Reading the Interface Between a Nanobody and a DUF4157 Protein

The starting design is a nanobody that sets all three of its binding loops, CDR1, CDR2 and CDR3, against loops and helices of a DUF4157 domain-containing protein from Bacteroidales. Nothing here has been assayed; every structure and every effect on binding is a model's prediction.

Target sequence: MIIKSRLIPDGICLNLFGTYWTRDKSWITDKVINHEKIHTAQQRELLFLPFYLLYLVEWCVKRCFYPSWTEAYYNISFEREAYRYGHDFQYLKRRKHYAWLRYLSDSKA

Starting nanobody: QVQLVESGGGLVQAGGSLRLSCAASGSIDGPYIMGWYRQAPGKERELVAAINFLGMTKYADSVKGRFTISRDNAKNTVYLQMNSLKPEDTAVYYCNFRDLNLFYPDEPLGSYWGKGTPVTVSS

Predicted starting complex, target first:
């Protein structure tokens, strides 16, 4: 379910408990939706609220190792899984629980 | 301050292709949207394609399937690949850079425009 809100900056899609919040729905393609569904699976297996805490903690850690905001973002384990499989619309049918753990370090992609 | 330099415009026959480039310089680290707009004589400037700092894209309905926007983060450059060009695509194409305000989304931090690059598609 996609919710339109002026509180969201243009070009941003927030996944809040499996509900997608955006200012402008024209950015929201099937590939973006599949990417966010992977995040919903991550949220469910981590009981939602702990996912957001772990995400923030990992962000803070990655900012210590990456020189830019965007590089840190792309190297968050949850995002690495979601971008890796965002184009594969069948991935969620075969996804193993806690698949994001493989992406915590740079050594395995 | 962000400065934008467009290139790649020109004259092309219908059915042809052009690739526009927009190089951005200045302090660029943060959430942004870059995009291409066009303005034909006697018409209002319209969005053609946009790409954000996360690589998400959007297109005007009139160009979907024919135009592709992409970016090179290392060069801070955005490209518009225009294929299957039609005379209706004739316009001056402008690059736009817009800083996003995550805290106050209705108050943009900055919006910058290139000088424009003319594109003419002959029949």
């Amino acid at each position: 379910m996609i919710i339109k809100s002026r509180l969201i900056p243009d070009g941003i899609c927030l996944n809040l408990f499996g509900t997608y919040w955006t200012r402008d729905k024209s950015w929201i393609t099937d590939k973006v939706i599949n990417h966010e569904k992977i995040h919903t699976a991550q949220q469910r297996e981590l009981l939602f609220l702990p996912f957001y805490l772990l995400y923030l903690v990992e962000w803070c850690v990655k900012r210590c190792f990456y020189p830019s905001w965007t590089e840190a973002y792309y190297n968050i384990s949850f995002e690495r899984e979601a971008y890796r499989y965002g184009h594969d619309f069948q991935y969620l049918k075969r996804r193993k629980h806690y698949a994001w753990l493989r992406y915590l370090s740079d050594s395995k992609a | 301050q962000v400065q934008l330099v467009e290139s790649g415009g020109g004259l092309v026959q219908a059915g042809g292709s052009l690739r526009l480039s927009c190089a951005a310089s200045g302090s660029i680290d943060g959430p942004y949207i870059m995009g291409w707009y066009r303005q034909a004589p006697g018409k209002e400037r319209e969005l053609v394609a946009a790409i954000n700092f996360l690589g998400m894209t959007k297109y005007a309905d009139s160009v979907k399937g024919r135009f592709t926007i992409s970016r090179d983060n290392a060069k801070n450059t955005v490209y518009l690949q225009m294929n299957s060009l039609k005379p209706e695509d004739t316009a001056v194409y402008y690059c736009n850079f817009r800083d996003l305000n995550l805290f106050y989304p209705d108050e943009p931090l900055g919006s910058y425009w290139g000088k424009g690059t003319p594109v003419t598609v002959s029949s």

Numbering runs sequentially along each chain and follows no antibody scheme. The binder's Ile33, Ala50, Asn52, Met56 and Lys58 gather around target Trp27, while its Phe53 and Leu54 meet target Trp69 and Tyr73. CDR3 lies along the target loop from Arg6 to Asp10.

Problem. Determine whether a variant changing binder isoleucine 33 to tyrosine, phenylalanine 53 to valine and leucine 102 to methionine retains, exceeds or falls short of the starting design's binding.

Solution. It is predicted to fall far short, with no reliable bound arrangement. The original residues, one per CDR, cover target Asp10 and Trp27; Ile12, Trp69 and Thr70; and Pro9, respectively. No single mutation can be blamed, and the starting design remains the baseline.

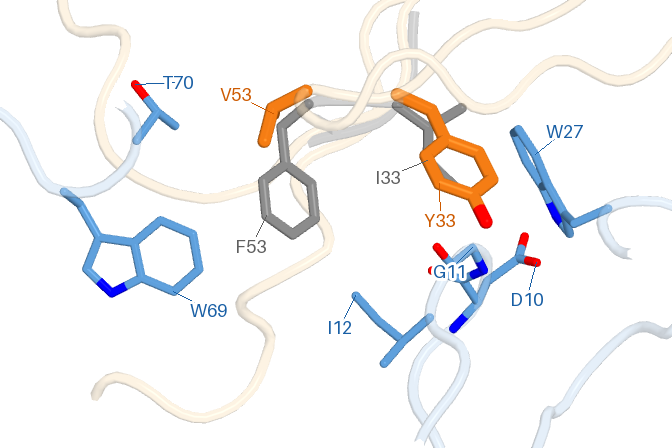
Phenylalanine 53 to valine and isoleucine 33 to tyrosine are overlaid on the earlier pose, old side chains gray, new ones orange, and target residues, including Trp27 and Trp69, blue. Only one of the repeated predictions is pictured each time, with dashes for its possible hydrogen bonds; the text follows the consensus of the predictions, so the two can differ.

Problem. A quick check on aspartate 106 to serine, in CDR3: gain, loss or wash?

Solution. A predicted wash, so aspartate stays. Its salt bridges to target Arg6 and Arg23 give way to a faint touch on Arg23, which suggests that they add little net binding.

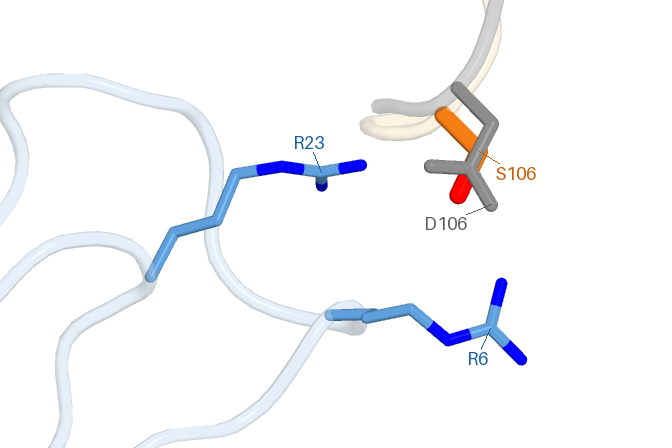
Aspartate 106 to serine appears beside target Arg6 and Arg23.

Problem. After changing lysine 58 to isoleucine, in CDR2, how well does this nanobody bind?

Solution. Probably far less well, and the model cannot place it with confidence. Lysine pairs with target Asp24 while lying against Ser26 and Trp27. A shorter, branched, uncharged side chain presumably cannot do both jobs, and lysine is kept.

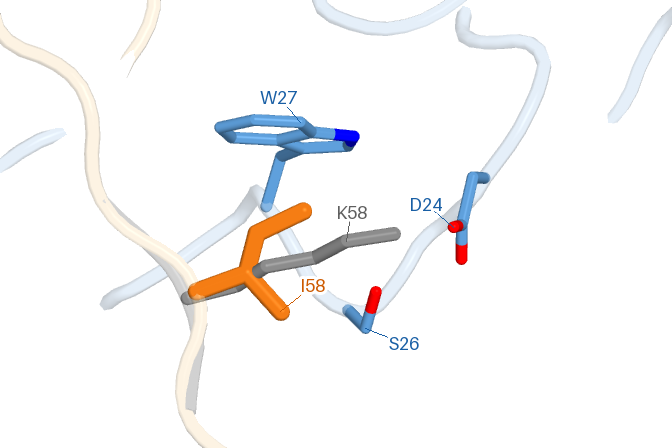
Lysine 58 to isoleucine is overlaid on the earlier pose near target Asp24, Ser26 and Trp27.

Problem. True or false: changing aspartate 29 to serine, in CDR1, would boost affinity.

Solution. False; predicted affinity stays level. Both side chains only graze target Ser68 and Trp69, so little seems to be at stake. The baseline stands.

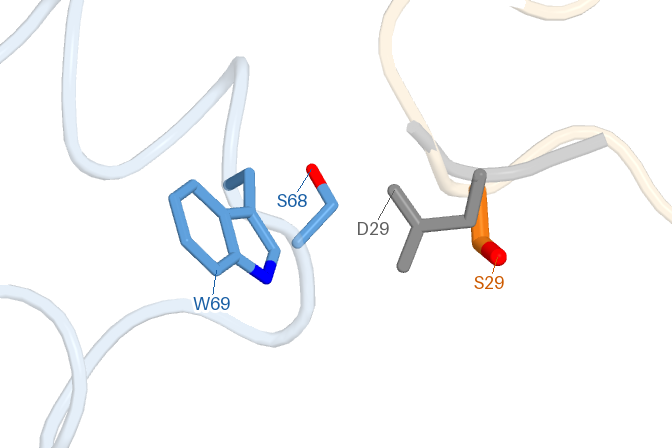
Aspartate 29 to serine is shown with target Ser68 and Trp69.

Problem. Would changing threonine 57 to isoleucine, in CDR2, compromise the binder's hold?

Solution. Unlikely; the modelled hold is about the same, and threonine remains. It skims target Ser26, Trp27 and Thr29, and isoleucine skims only the last two. The added hydrocarbon apparently finds little to bury itself against.

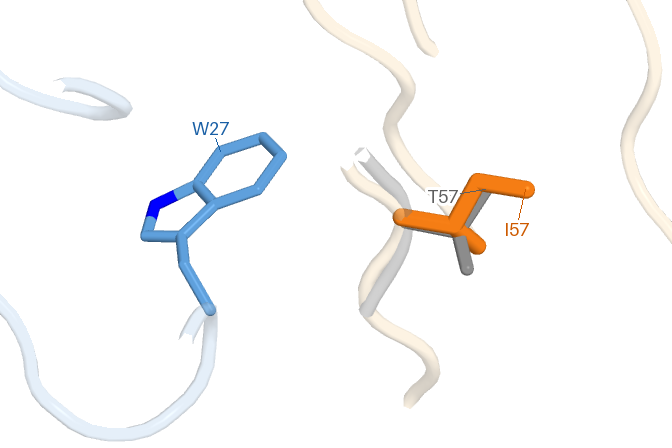
Threonine 57 to isoleucine appears next to target Trp27.

Problem. Does changing leucine 54 to asparagine, in CDR2, give binding that matches, exceeds or falls short of the baseline's?

Solution. Predicted binding falls far short, leaving no trustworthy complex, so the mutation is dropped. Leucine rests on target Tyr73 and hydrogen bonds through its backbone to Tyr74. A small polar amide is probably a poor substitute against that aromatic surface.

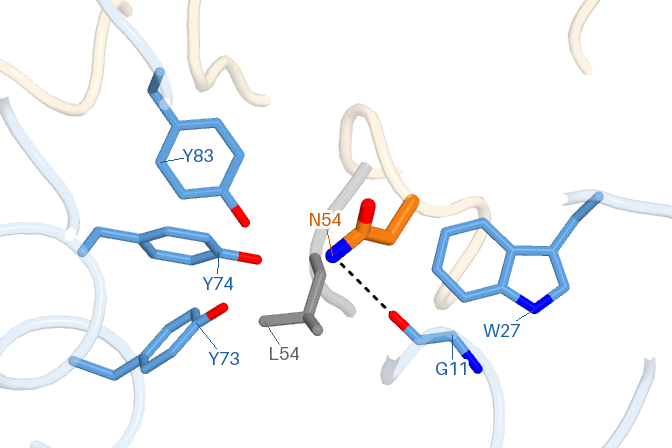
Leucine 54 to asparagine is drawn with target Tyr73, Tyr74 and Tyr83.

Problem. Take isoleucine 51 to phenylalanine and asparagine 52 to threonine in CDR2, with leucine 100 to isoleucine in CDR3: gain, loss or wash?

Solution. A predicted gain, and all three enter the baseline. Position 51 still hardly reaches target Trp27. Position 52 trades a hydrogen bond to the backbone of target Gly11 for packing against it, and keeps Trp27. Position 100 shifts from target Asp10 to the nonpolar Pro9 and Ile12.

Elsewhere, the backbone of binder Gly30 gains a hydrogen bond to target Thr70, and binder Leu54 and Met56 reach target Ile12 and Gly11, respectively. A closer fit along the target loop may explain the gain, though no one mutation can claim it.

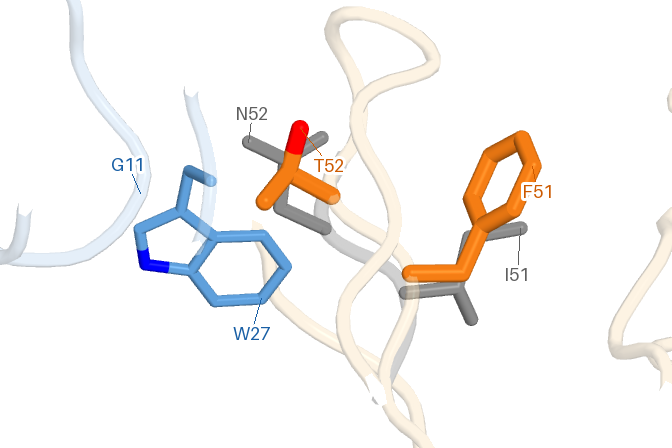
Asparagine 52 to threonine and isoleucine 51 to phenylalanine appear with target Gly11 and Trp27.

Problem. After changing tyrosine 32 to arginine and isoleucine 33 to threonine in CDR1, and proline 105 to leucine in CDR3, how well does the nanobody bind?

Solution. Much less well, the model predicts, and its position becomes uncertain. Tyr32 only brushes target Thr70, but Ile33 covers target Asp10 and Trp27, and Pro105 fits against target Ile8 and Pro9. Disturbing either patch could be costly, as could the new charge. None is kept.

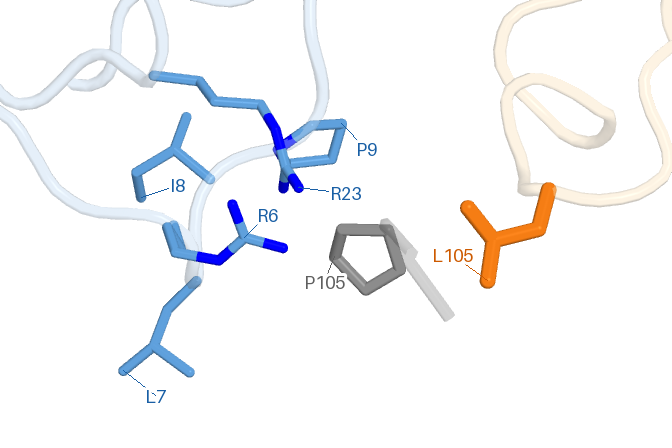
Proline 105 to leucine is overlaid on the earlier pose beside target Leu7, Ile8 and Pro9.

Problem. True or false: changing binder leucine 54 to tryptophan, lysine 58 to tyrosine and proline 105 to phenylalanine would raise affinity.

Solution. False; computed affinity drops sharply, with no convincing fit, and the baseline stands. Large rings may crowd the places where Leu54 meets target Ile12 and Tyr73 and where Pro105 meets target Ile8 and Pro9. Tyrosine also cannot replace the salt bridge to target Asp24.

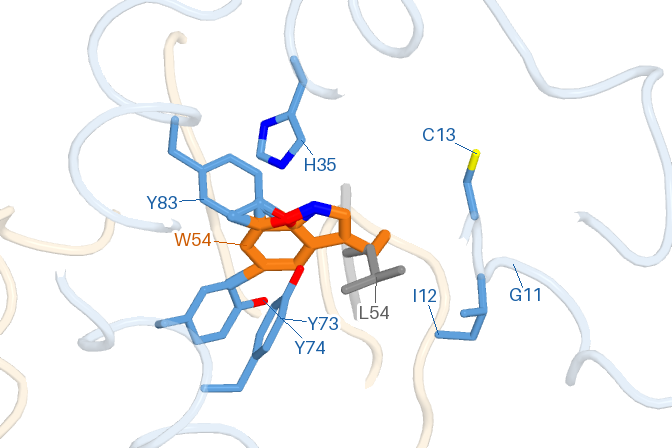
Leucine 54 to tryptophan is shown among target Ile12, His35, Tyr73 and Tyr83.

Problem. Would changing binder threonine 52 to asparagine, leucine 54 to arginine and isoleucine 100 to leucine compromise the hold?

Solution. Yes, severely in the prediction, which finds no dependable placement. Two mutations undo part of the earlier gain, at positions contacting target Pro9, Gly11, Ile12 and Trp27. The other puts a charge where leucine meets target Ile12 and Tyr73. This variant cannot separate their effects and is set aside.

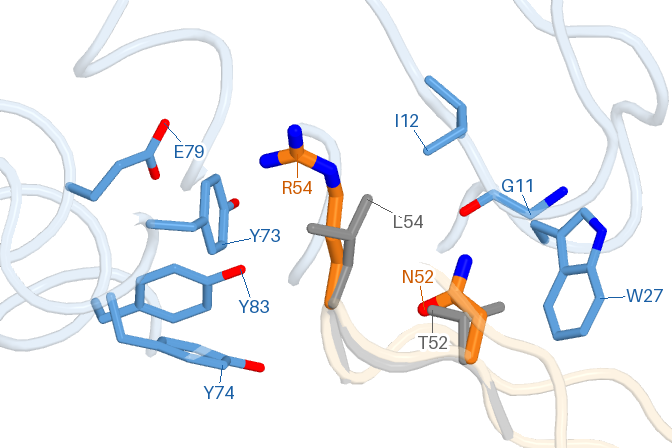
Leucine 54 to arginine and threonine 52 to asparagine are overlaid on the earlier pose near target Gly11, Trp27 and Tyr73.

Problem. Determine whether changing binder lysine 58 to tryptophan retains, improves or reduces binding.

Solution. It greatly reduces predicted binding, so lysine stays. Tryptophan still lies against target Ser26 and Trp27 and adds a hydrogen bond to Ser26, but the Asp24 salt bridge disappears. Binder Gly30 and Leu102 also lose target Thr70 and Ile12, respectively. Together with the isoleucine result, this suggests that the charge matters here.

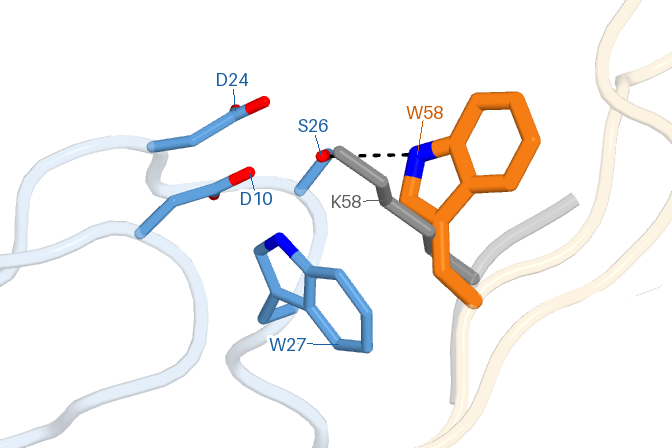
Lysine 58 to tryptophan appears with target Asp24, Ser26 and Trp27.

Problem. A quick check on binder proline 31 to isoleucine, phenylalanine 53 to asparagine and isoleucine 100 to serine: gain, loss or wash?

Solution. A large predicted loss, without a credible complex, and none carries forward. Pro31 and Phe53 share target Trp69, while Phe53 and Ile100 share target Ile12. Polar replacements plausibly weaken this hydrophobic cluster, and removing proline may loosen CDR1.

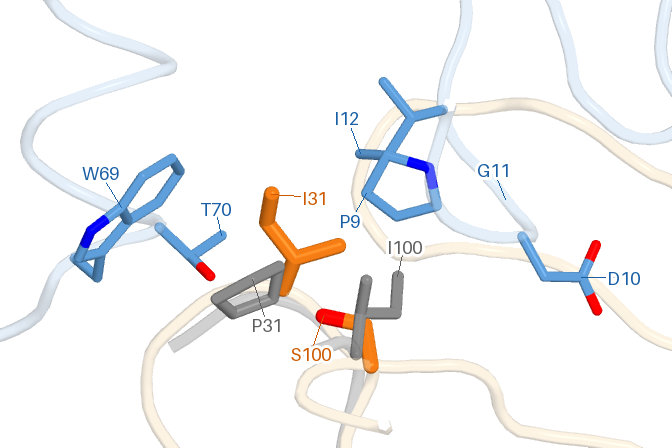
Isoleucine 100 to serine and proline 31 to isoleucine are overlaid on the earlier pose by target Pro9, Ile12 and Trp69.

Problem. After changing binder leucine 54 to arginine on its own, how well does the nanobody bind?

Solution. Better than before, the model predicts, and this becomes the baseline. Arginine keeps the packing against target Tyr73 and the backbone hydrogen bond to Tyr83, gives up Ile12, and forms a salt bridge with Glu36. Binder Phe53 and Ile100 also gain target Tyr73 and Gly11, respectively.

Arginine's long stem seems to stand in for leucine while its tip reaches an opposite charge. The earlier loss with arginine therefore probably reflects the accompanying reversions at 52 and 100.

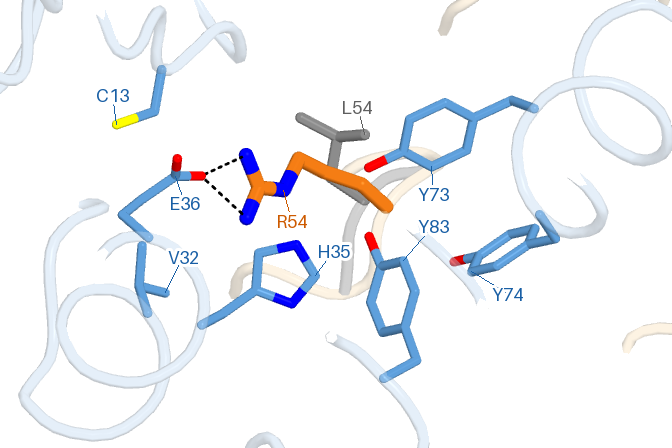
Leucine 54 to arginine is drawn with target Glu36, Tyr73 and Tyr83.

Problem. True or false: changing leucine 102 to serine, in CDR3, would boost affinity.

Solution. False; expected affinity falls steeply, and no bound position is well supported. Leucine covers target Ile12, a hydrophobic contact that small, polar serine probably cannot supply. Leucine stays.

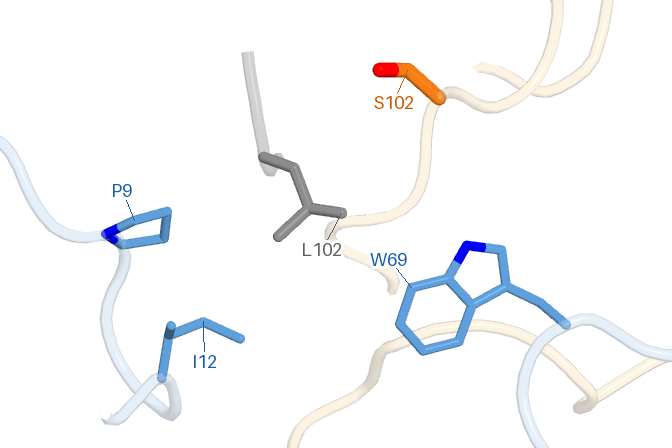
Leucine 102 to serine is overlaid on the earlier pose near target Pro9, Ile12 and Trp69.

Problem. Would changing binder aspartate 29 to glutamate weaken the hold?

Solution. Unlikely; the computed hold hardly moves, and aspartate remains. In the present baseline it forms a salt bridge with target Arg63 and a hydrogen bond to the Trp69 backbone. Glutamate loses the bridge and bonds to Trp69 backbone to backbone, while binder Leu102 gains contact with that tryptophan. These changes may offset each other.

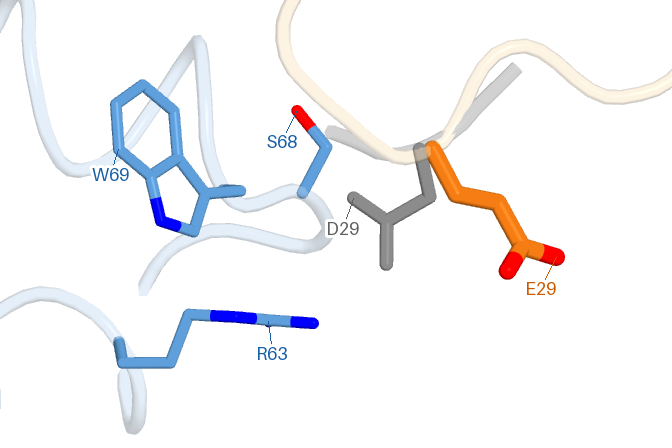
Aspartate 29 to glutamate appears beside target Arg63, Ser68 and Trp69.

Problem. Determine whether changing binder aspartate 106 to glutamate retains, improves or reduces binding.

Solution. Predicted binding is retained, and the baseline is unchanged. Aspartate now pairs only with target Arg23, whereas the longer glutamate reaches Arg6 too. As with serine, the salt bridges here seem to make little difference.

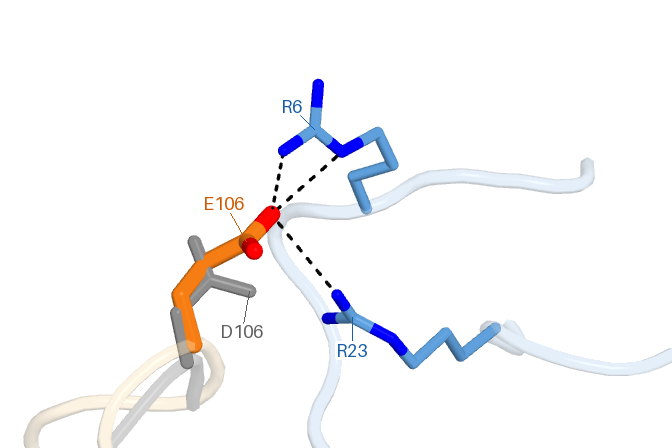
Aspartate 106 to glutamate is shown with target Arg6 and Arg23.

The best design carries isoleucine 51 to phenylalanine, asparagine 52 to threonine, leucine 54 to arginine and leucine 100 to isoleucine. It is predicted to bind far better than the start, with moderate confidence in its modelled interface.

Final nanobody: QVQLVESGGGLVQAGGSLRLSCAASGSIDGPYIMGWYRQAPGKERELVAAFTFRGMTKYADSVKGRFTISRDNAKNTVYLQMNSLKPEDTAVYYCNFRDINLFYPDEPLGSYWGKGTPVTVSS

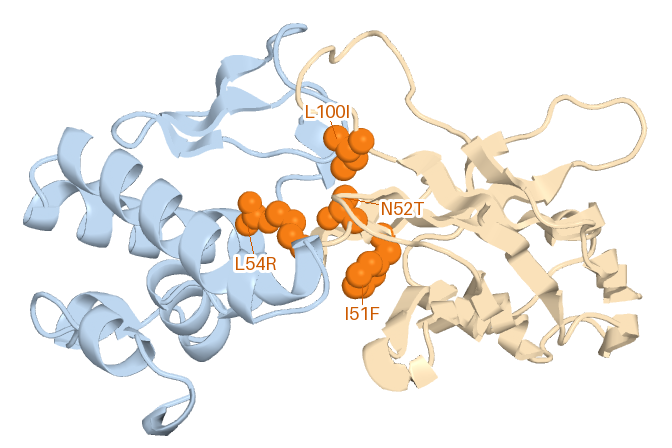
The final complex shows the target in pale blue and the binder in pale orange, with mutated side chains as orange spheres.

What, then, does this target want? The predictions favor hydrophobic cover for its loop from Leu7 to Ile12 and for Trp69, supplied by binder Pro31, Phe53, Ile100, Leu102 and Pro105. Around target Trp27, the favored design packs Ile33, Ala50, Thr52 and Met56. Of all these, only Leu102 is tested alone. The predictions also favor long, positive side chains at binder positions 54 and 58, each lying along an aromatic residue and reaching an acid, target Glu36 and Asp24, respectively.

They argue against uncharged replacements at binder position 58, short polar residues at 54 or 102, and several bulky rings introduced together. The mutations tried at 29, 57 and 106 change little, so a salt bridge seen in a model is not always one worth designing for.